The target is a TNase-like domain-containing protein from Oxalobacteraceae, possibly just one domain of it: MRILLAAFLLIAPLAAHAHKVISVADGDSMTVQVGRNRLKLRLAGIDAPEIKQAFGRQARRSLRQLCSGQDAQYDAIAIDRFGRTVATVRCNGIDAGRTQVERGMAWVSARNDGTLKALETMARNSRRGLWSAQHPVAPWQFRRRTSQDATCHTGPRGGRYQWLNGRKAYGC

The starting binder is a nanobody of 116 residues: QLQLVESGGGLVQAGGSMRLSCAASGSISGYIMGWHRQAPGKQRELVAAIDDDTTYYDDSVKGRFTISRDNTKNTVYLQMNSLKVEDTAVYYCARFGPGGTPKYYWGQGTQVTVSS

The predicted pose of the binder on its target:
């Protein structure tokens, strides 16, 4: 009498739900479908150039190539003051935030993970993406100057200008 | 599946030196290799990383620790000098990147204990 021992197949836990990426707003923000609702996600621990900032469109293009129209999984951390879900996000299993930093498409904004900082240092030293600029401006510095300089100024020749997206805009 | 095996840990007096090694079962060329550490009750933290051309060091170890690699031996090293009691931890070798790959490969770790 031969007893056949059946092999125990360990069934992996049910995979976390994937959510379709509907749109990519910039280099660190996207919208995903969650049931009947749309959820705005912000990539945790990074800060990409603003759309009107140098490399802003490149950073968005990079995130679109990775995530647009794809399935995403996310791990929520917080809700920010704009109602976005701050999260780590994986598009087709690829971590979007780490990819943006490694490509030189975002700055590290958090101090809680030395891996992001290592990737930023390596991108900076290899002059990838935004690090190819001689004087990169952090997005939070860009936002401060833009916010502070909404006032209309008078230049030395009498021209009226305001600071928009880190550049002078005449005609105010 | 890539396997990483750390060696060279042990007990050392403060001010002393120690060299850790990480032997990989496959190629490390073109990848980012790192050393992480975890002290009791603390989160695992990256200590040093190396790719083909660039190194990274945490501020707490700059000037004291040196990461290096030998691609022909598929081996990564961490030379630790001027050791402090605060350096006491389990040290893990890891392979991560390029391209933000989601999978880290980790070693089992090697204990480093620095006594006063």
């Amino acid at each position: 009498m031969r007893i056949l021992l059946a092999a125990f197949l360990l069934i992996a836990p049910l995979a976390a739900h994937a959510h379709k990426v509907i749109s990519v707003a910039d280099g660190d923000s996207m919208t995903v479908q969650v049931g009947r609702n749309r959820l705005k996600l912000r990539l945790a621990g990074i800060d990409a150039p603003e759309i009107k900032q140098a490399f802003g469109r490149q950073a968005r293009r990079s995130l679109r190539q990775l995530c647009s129209g794809q399935d995403a999984q996310y791990d929520a951390i917080a809700i920010d003051r704009f109602g976005r879900t701050v999260a780590t996000v994986r598009c087709n299993g690829i971590d979007a935030g780490r990819t943006q930093v490694e490509r030189g498409m975002a700055w590290v904004s958090a101090r809680n993970d030395g891996t992001l900082k290592a990737l930023e240092t390596m991108a900076r030293n290899s002059r990838r993406g935004l690090w190819s600029a001689q004087h990169p401006v952090a997005p939070w510095q860009f936002r401060r100057r833009t916010s502070q300089d909404a006032t209309c100024h008078t230049g030395p020749r009498g021209g009226r200008y305001q600071w928009l997206n880190g550049r002078k805009a005449y005609g105010c | 599946q890539l396997q990483l095996v750390e060696s060279g840990g042990g007990l050392v007096q403060a001010g002393g030196s120690m060299r850790l090694s990480c032997a990989a079962s496959g190629s490390i060329s073109g990848y980012i290799m790192g050393w992480h550490r975890q002290a009791p009750g603390k989160q695992r933290e990256l200590v040093a990383a190396i790719d083909d051309d660039t190194t990274y060091y945490d501020d707490s170890v700059k000037g004291r620790f040196t990461i290096s690699r030998d691609n022909t031996k598929n081996t990564v090293y961490l030379q630790m000098n001027s050791l402090k009691v605060e350096d006491t931890a389990v040290y893990y070798c890891a392979r991560f990147g390029p391209g933000g790959t989601p999978k880290y490969y980790w070693g089992q770790g090697t204990q480093v204990t620095v006594s006063s």

Residues are numbered sequentially along each chain, not by an antibody scheme. The site is mostly helical. The binder's CDR1 and CDR2 loops gather around target Lys117, Ala118, Thr121, Met122 and Asn125, while framework Leu46 rests on target Gly114. CDR3 reaches target Arg98 and Glu102 and a loop containing Gly93.

All structures here are predicted, and every effect on binding is computed from their interfaces rather than measured. Each trial alters the best design so far, called the template.

## Trial 1: I32K, T54Y and Y56I

In the starting binder, Ile32 of CDR1 lies against target Met122. In CDR2, Thr54 meets target Met122 and Asn125, and Tyr56 covers Lys117, Ala118 and Thr121. With all three replaced, the variant scores far below the template and is discarded.

The model finds no reliable placement for it. A charge beside nonpolar methionine or the loss of the broad Tyr56 ring could be responsible, but the changes cannot be separated.

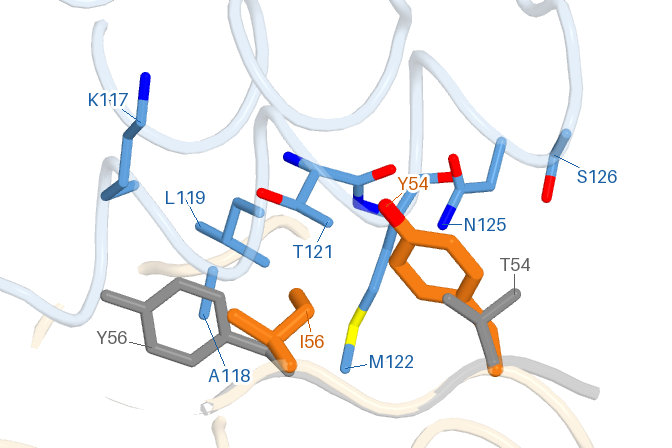
Y56I and T54Y are overlaid on the template's pose near target Lys117, Met122 and Asn125, with old side chains gray, new ones orange and target residues blue. Here and below, any dashes link polar atoms that lie close in one sampled model; a bond that most other predictions lack is treated as absent in the text.

## Trial 2: Y56E, F96W and G99S

Binder Tyr56 becomes glutamate, alongside two changes in CDR3, where Phe96 grazes target Leu119 and the Gly99 backbone hydrogen-bonds to target Glu102. Predicted affinity falls steeply, so the template stands.

No dependable pose emerges. Glutamate may be a poor substitute for a ring lying on a helix, though either larger CDR3 residue could also interfere.

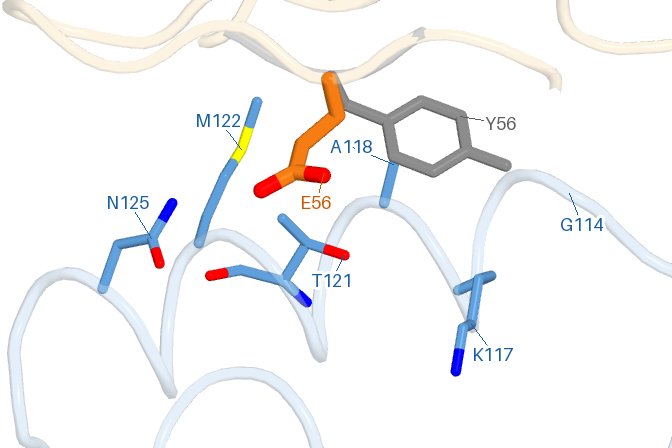
Y56E is superimposed on the template's pose beside target Lys117, Ala118 and Thr121.

## Trial 3: Y104D

Tyr104, in the binder's CDR3, leans on target Arg98. Replacing it with aspartate is strongly favored by the calculation, and this variant becomes the template.

Asp104 makes no consistent contact with the target, so direct contacts do not explain the gain. A negative charge in the neighborhood of arginine may help, or removing the ring may let CDR3 settle differently.

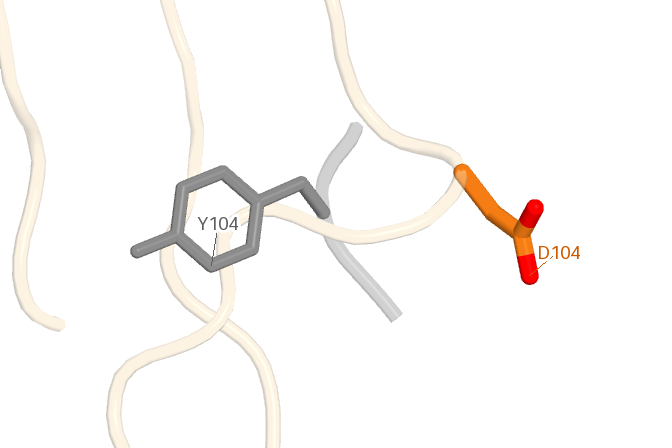
Y104D is shown with the old binder laid onto the new pose, and no target residue is near enough to draw.

## Trial 4: I50T

Binder Ile50, in CDR2, only brushes target Met122. The change to a smaller, polar threonine is predicted to be severely damaging and is dropped.

The binder no longer docks convincingly, which so light a contact hardly explains. Isoleucine may instead support the shape of the nanobody's own binding surface.

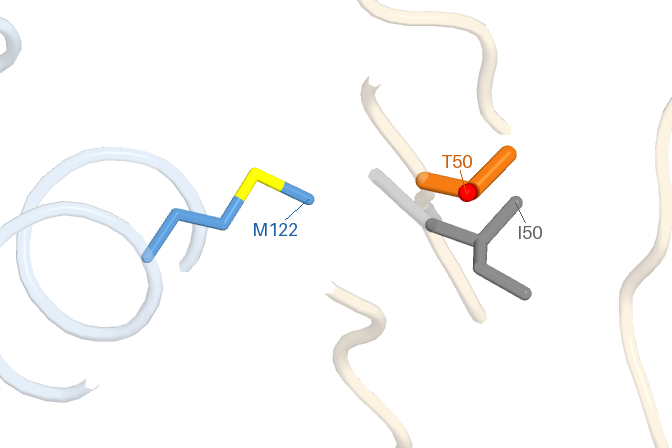
I50T appears beside target Met122.

## Trial 5: F96A

In the current template, binder Phe96 sits against target Leu119. Cutting it back to alanine makes the design much less likely to bind, by the model, and the template is kept.

The pose becomes uncertain. A single methyl group probably leaves unfilled the space where the ring met the target's nonpolar surface.

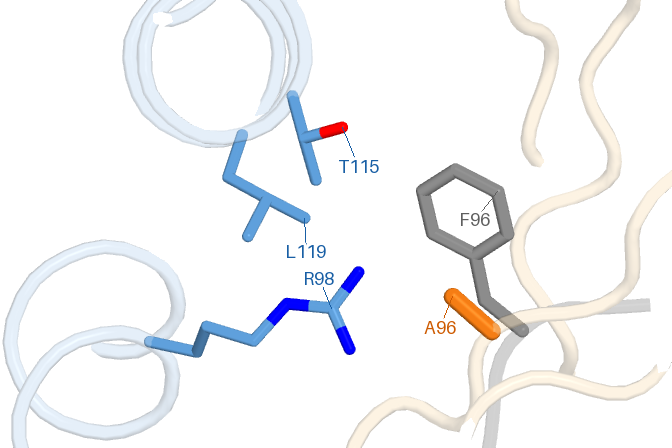
F96A is shown with target Arg98, Thr115 and Leu119.

## Trial 6: I32N, Y56A and G100E

Binder Ile32 touches target Met122, Tyr56 lies over Lys117 and Ala118, and the backbone of Gly100 in CDR3 hydrogen-bonds to target Arg98. The calculation heavily disfavors this set of replacements, and none is retained.

There is no trustworthy complex to inspect. Two changes remove nonpolar surface and the third restricts a flexible backbone, so any of them might contribute.

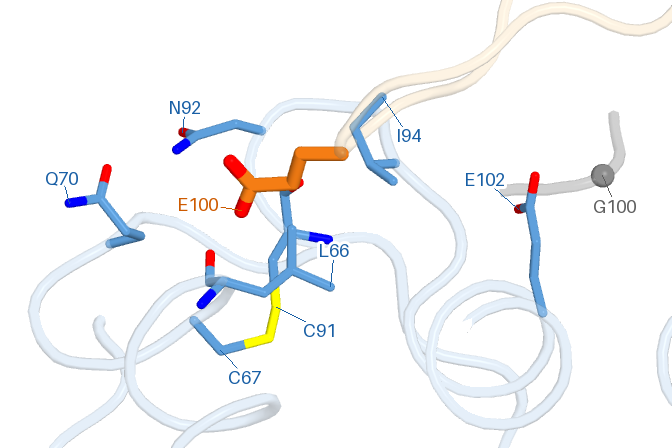
G100E is laid onto the template's pose near target Leu66, Ile94 and Glu102.

## Trial 7: I32W

Binder Ile32, resting on target Met122, now changes alone to the much larger tryptophan. The result scores far below the template and is set aside.

Trp32 still reaches Met122, but the binder shifts its pose. The likely problem is size: the ring supplies nonpolar surface but may fit only by displacing the rest of the interface.

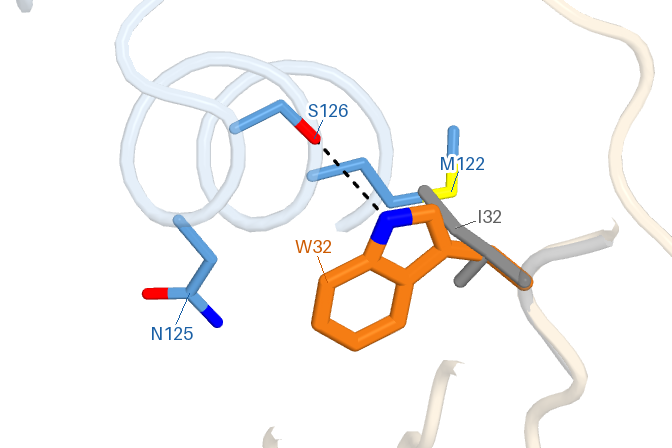
I32W is shown near target Met122, Asn125 and Ser126, with the old binder laid onto the new pose.

## Trial 8: G100I

Binder Gly100, whose backbone bonds to target Arg98, receives a branched, nonpolar side chain. Predicted affinity falls sharply, and glycine stays.

The model cannot place this variant with confidence. Glycine allows backbone angles that isoleucine strongly resists, and the loop may depend on them.

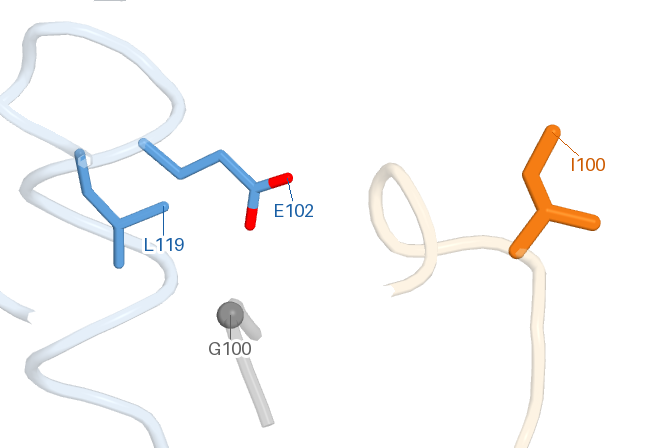
G100I is overlaid on the template's pose with target Glu102 and Leu119.

## Trial 9: G100N

The same glycine, bonded to target Arg98, becomes asparagine, a polar residue common in turns. This is predicted to be highly damaging, leaving the template as it was.

Asn100 only skims target Ile94, and binder Gly99 gains a backbone-to-backbone hydrogen bond with target Asp95. A new bond evidently does not guarantee a better design. Since polar and nonpolar replacements both lose, position 100 probably needs glycine's small size or flexibility.

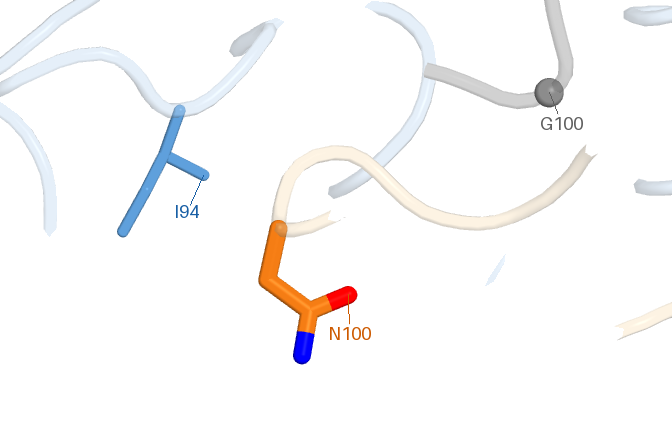
G100N appears next to target Ile94, with the old binder laid onto the new pose.

## Trial 10: F96I, P98L and G99L

All three changes lie in the binder's CDR3. Phe96 contacts target Leu119, Pro98 lightly touches Ile94, and the Gly99 backbone bonds to Glu102. The combination scores above the template and takes its place.

Ile96 now sits on target Thr115, Leu98 lies against Glu102 and Leu119, and Leu99 covers Ile94. Binder Gly97 also gains a backbone hydrogen bond to target Arg98. The aliphatic side chains appear to spread packing across the site, with Leu98 taking over the contact that Phe96 supplied. That could explain why phenylalanine is dispensable here but not in F96A, although no single change can claim the gain.

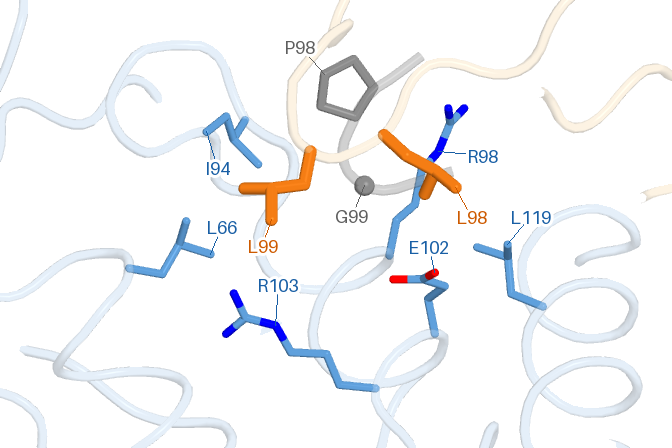
G99L and P98L are shown among target Ile94, Arg98, Glu102 and Leu119, with the old binder laid onto the new pose.

## Trial 11: I50W, Y56W and D104Q

In the new template, binder Asp104 forms a salt bridge with target Arg98. Ile50 still grazes target Met122, and Tyr56 covers Lys117 and Ala118. With these three changed, the design is far less likely to bind, by the model, and is not kept.

No clear pose results. Glutamine cannot supply the salt bridge's negative charge, and two tryptophans may crowd CDR2.

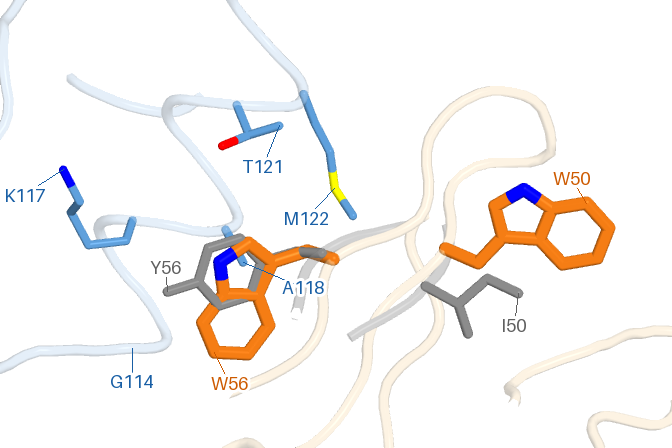
Y56W and I50W are shown with target Lys117, Ala118 and Met122.

## Trial 12: Y56W, L99F and D104N

This trial replaces binder Tyr56 on target Lys117 and Ala118, Leu99 on Ile94, and Asp104 opposite Arg98. The variant is strongly disfavored by the calculation, so the template holds.

Trp56 keeps the tyrosine's partners and adds target Gly114 and Thr121, but the CDR3 contacts are rearranged. Phe99 meets target Arg128, and Asn104 has no stable partner. Binder Leu98 trades its packing on Glu102 and Leu119 for a backbone hydrogen bond to Glu102, while Gly97 loses its bond to target Arg98. These losses plausibly outweigh the tryptophan's wider reach.

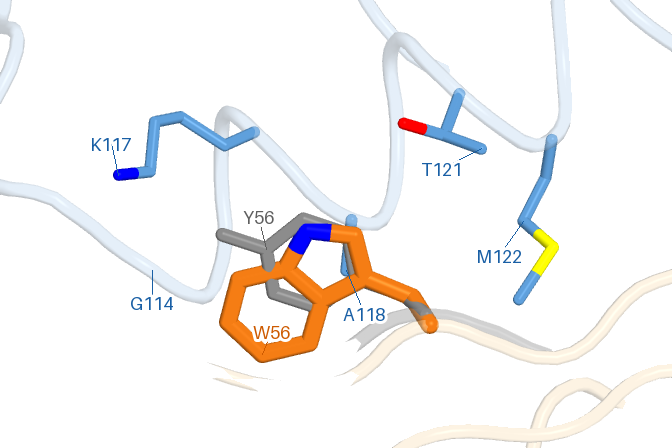
Y56W is shown beside target Gly114, Lys117, Ala118 and Thr121.

## Trial 13: P102L

Pro102, in the binder's CDR3, rests against target Ile94. With leucine there, predicted affinity falls, and proline is retained.

Leu102 finds no lasting contact. Three other binder residues also lose partners: Gly97 its bond to target Arg98, Leu98 its contact with Leu119, and Leu99 its contact with Ile94. This suggests that proline's rigid ring holds the whole loop in position.

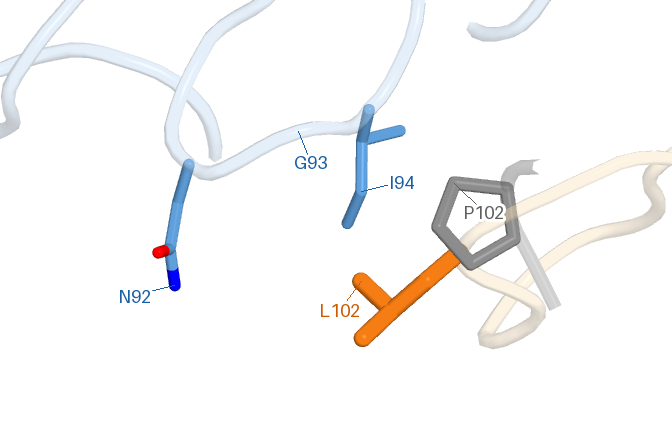
P102L appears with target Asn92, Gly93 and Ile94.

## Trial 14: I50L, D51Y and T54D

These three CDR2 residues all touch target Met122, Ile50 only faintly. Thr54 also contacts target Asn125 and hydrogen-bonds to it. The changes are predicted to be tolerated, scoring about level with the template, which stays in place.

Each new residue keeps its predecessor's contacts. Binder Tyr56 gains target Thr121 and binder Leu98 gains target Arg98, while Ile32 loses Met122. The gains and the loss may roughly cancel.

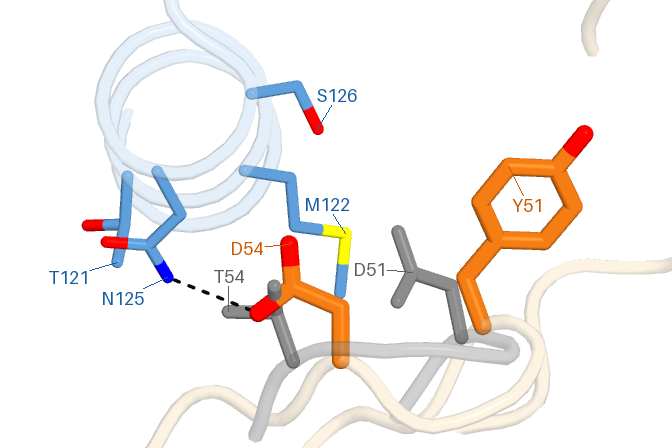
T54D and D51Y are shown near target Thr121, Met122 and Asn125.

## Trial 15: I32W, I96Y and L98D

Binder Ile32 meets target Met122, Ile96 meets Thr115, and Leu98 lies against Glu102 and Leu119. The altered design scores far below the template and is rejected.

Its placement is unresolved. I32W was already costly alone in an earlier template, and Asp98 would probably put a negative charge near target Glu102 while removing nonpolar packing.

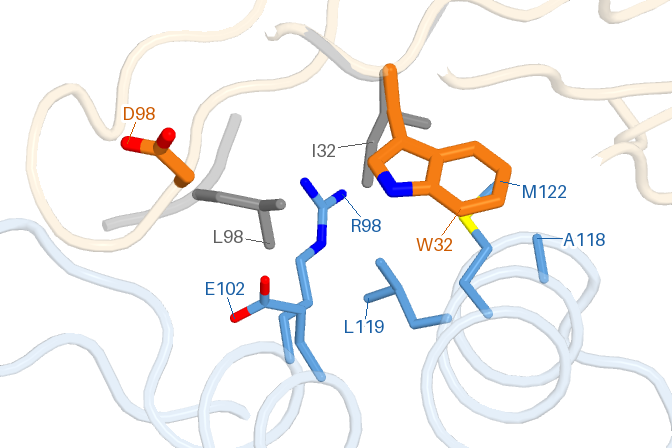
I32W and L98D are overlaid on the template's pose near target Glu102, Leu119 and Met122.

## The resulting design

The best design comes from trial 10 and carries F96I, P98L, G99L and Y104D. It scores far above the starting nanobody, and its interface is predicted with confidence.

Its sequence is: QLQLVESGGGLVQAGGSMRLSCAASGSISGYIMGWHRQAPGKQRELVAAIDDDTTYYDDSVKGRFTISRDNTKNTVYLQMNSLKVEDTAVYYCARIGLLGTPKDYWGQGTQVTVSS

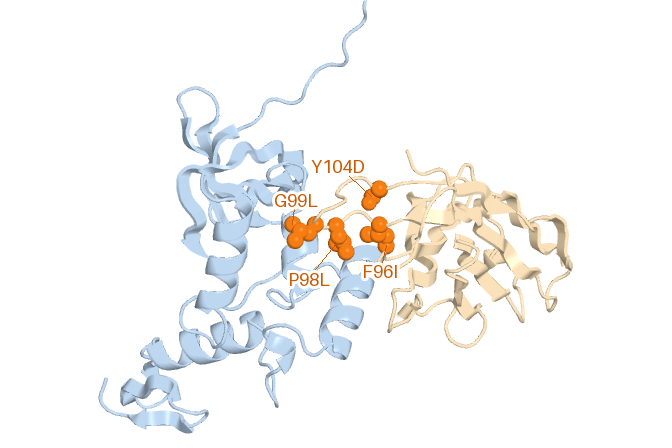
The whole final complex has the target in pale blue and the binder in pale orange, with side chains that differ from the start as orange spheres.

## What this target wants

The predictions favor a CDR3 with aliphatic side chains at positions 96, 98 and 99, which together cover target Thr115, Glu102, Leu119 and Ile94. They favor aspartate over tyrosine at 104, where it ultimately joins the Gly97 backbone in holding target Arg98. Binder Gly100 and Pro102 are worth keeping, probably for loop shape.

Along the target helix from Gly114 to Asn125, the modelled interface rests on binder Leu46, Ile32, Asp51, Thr54 and Tyr56. Medium-sized nonpolar residues appear to suit positions 32 and 50, and a hydrogen-bonding side chain suits 54, with some latitude at 50, 51 and 54. Tyrosine remains the safest choice at 56, though it is never changed alone.

The calculations argue against tryptophan at 32, threonine at 50, alanine at 96, and replacing Gly100 or Pro102. Less directly, they warn against polar residues at 32, an acid at 98 and removing the charge at 104.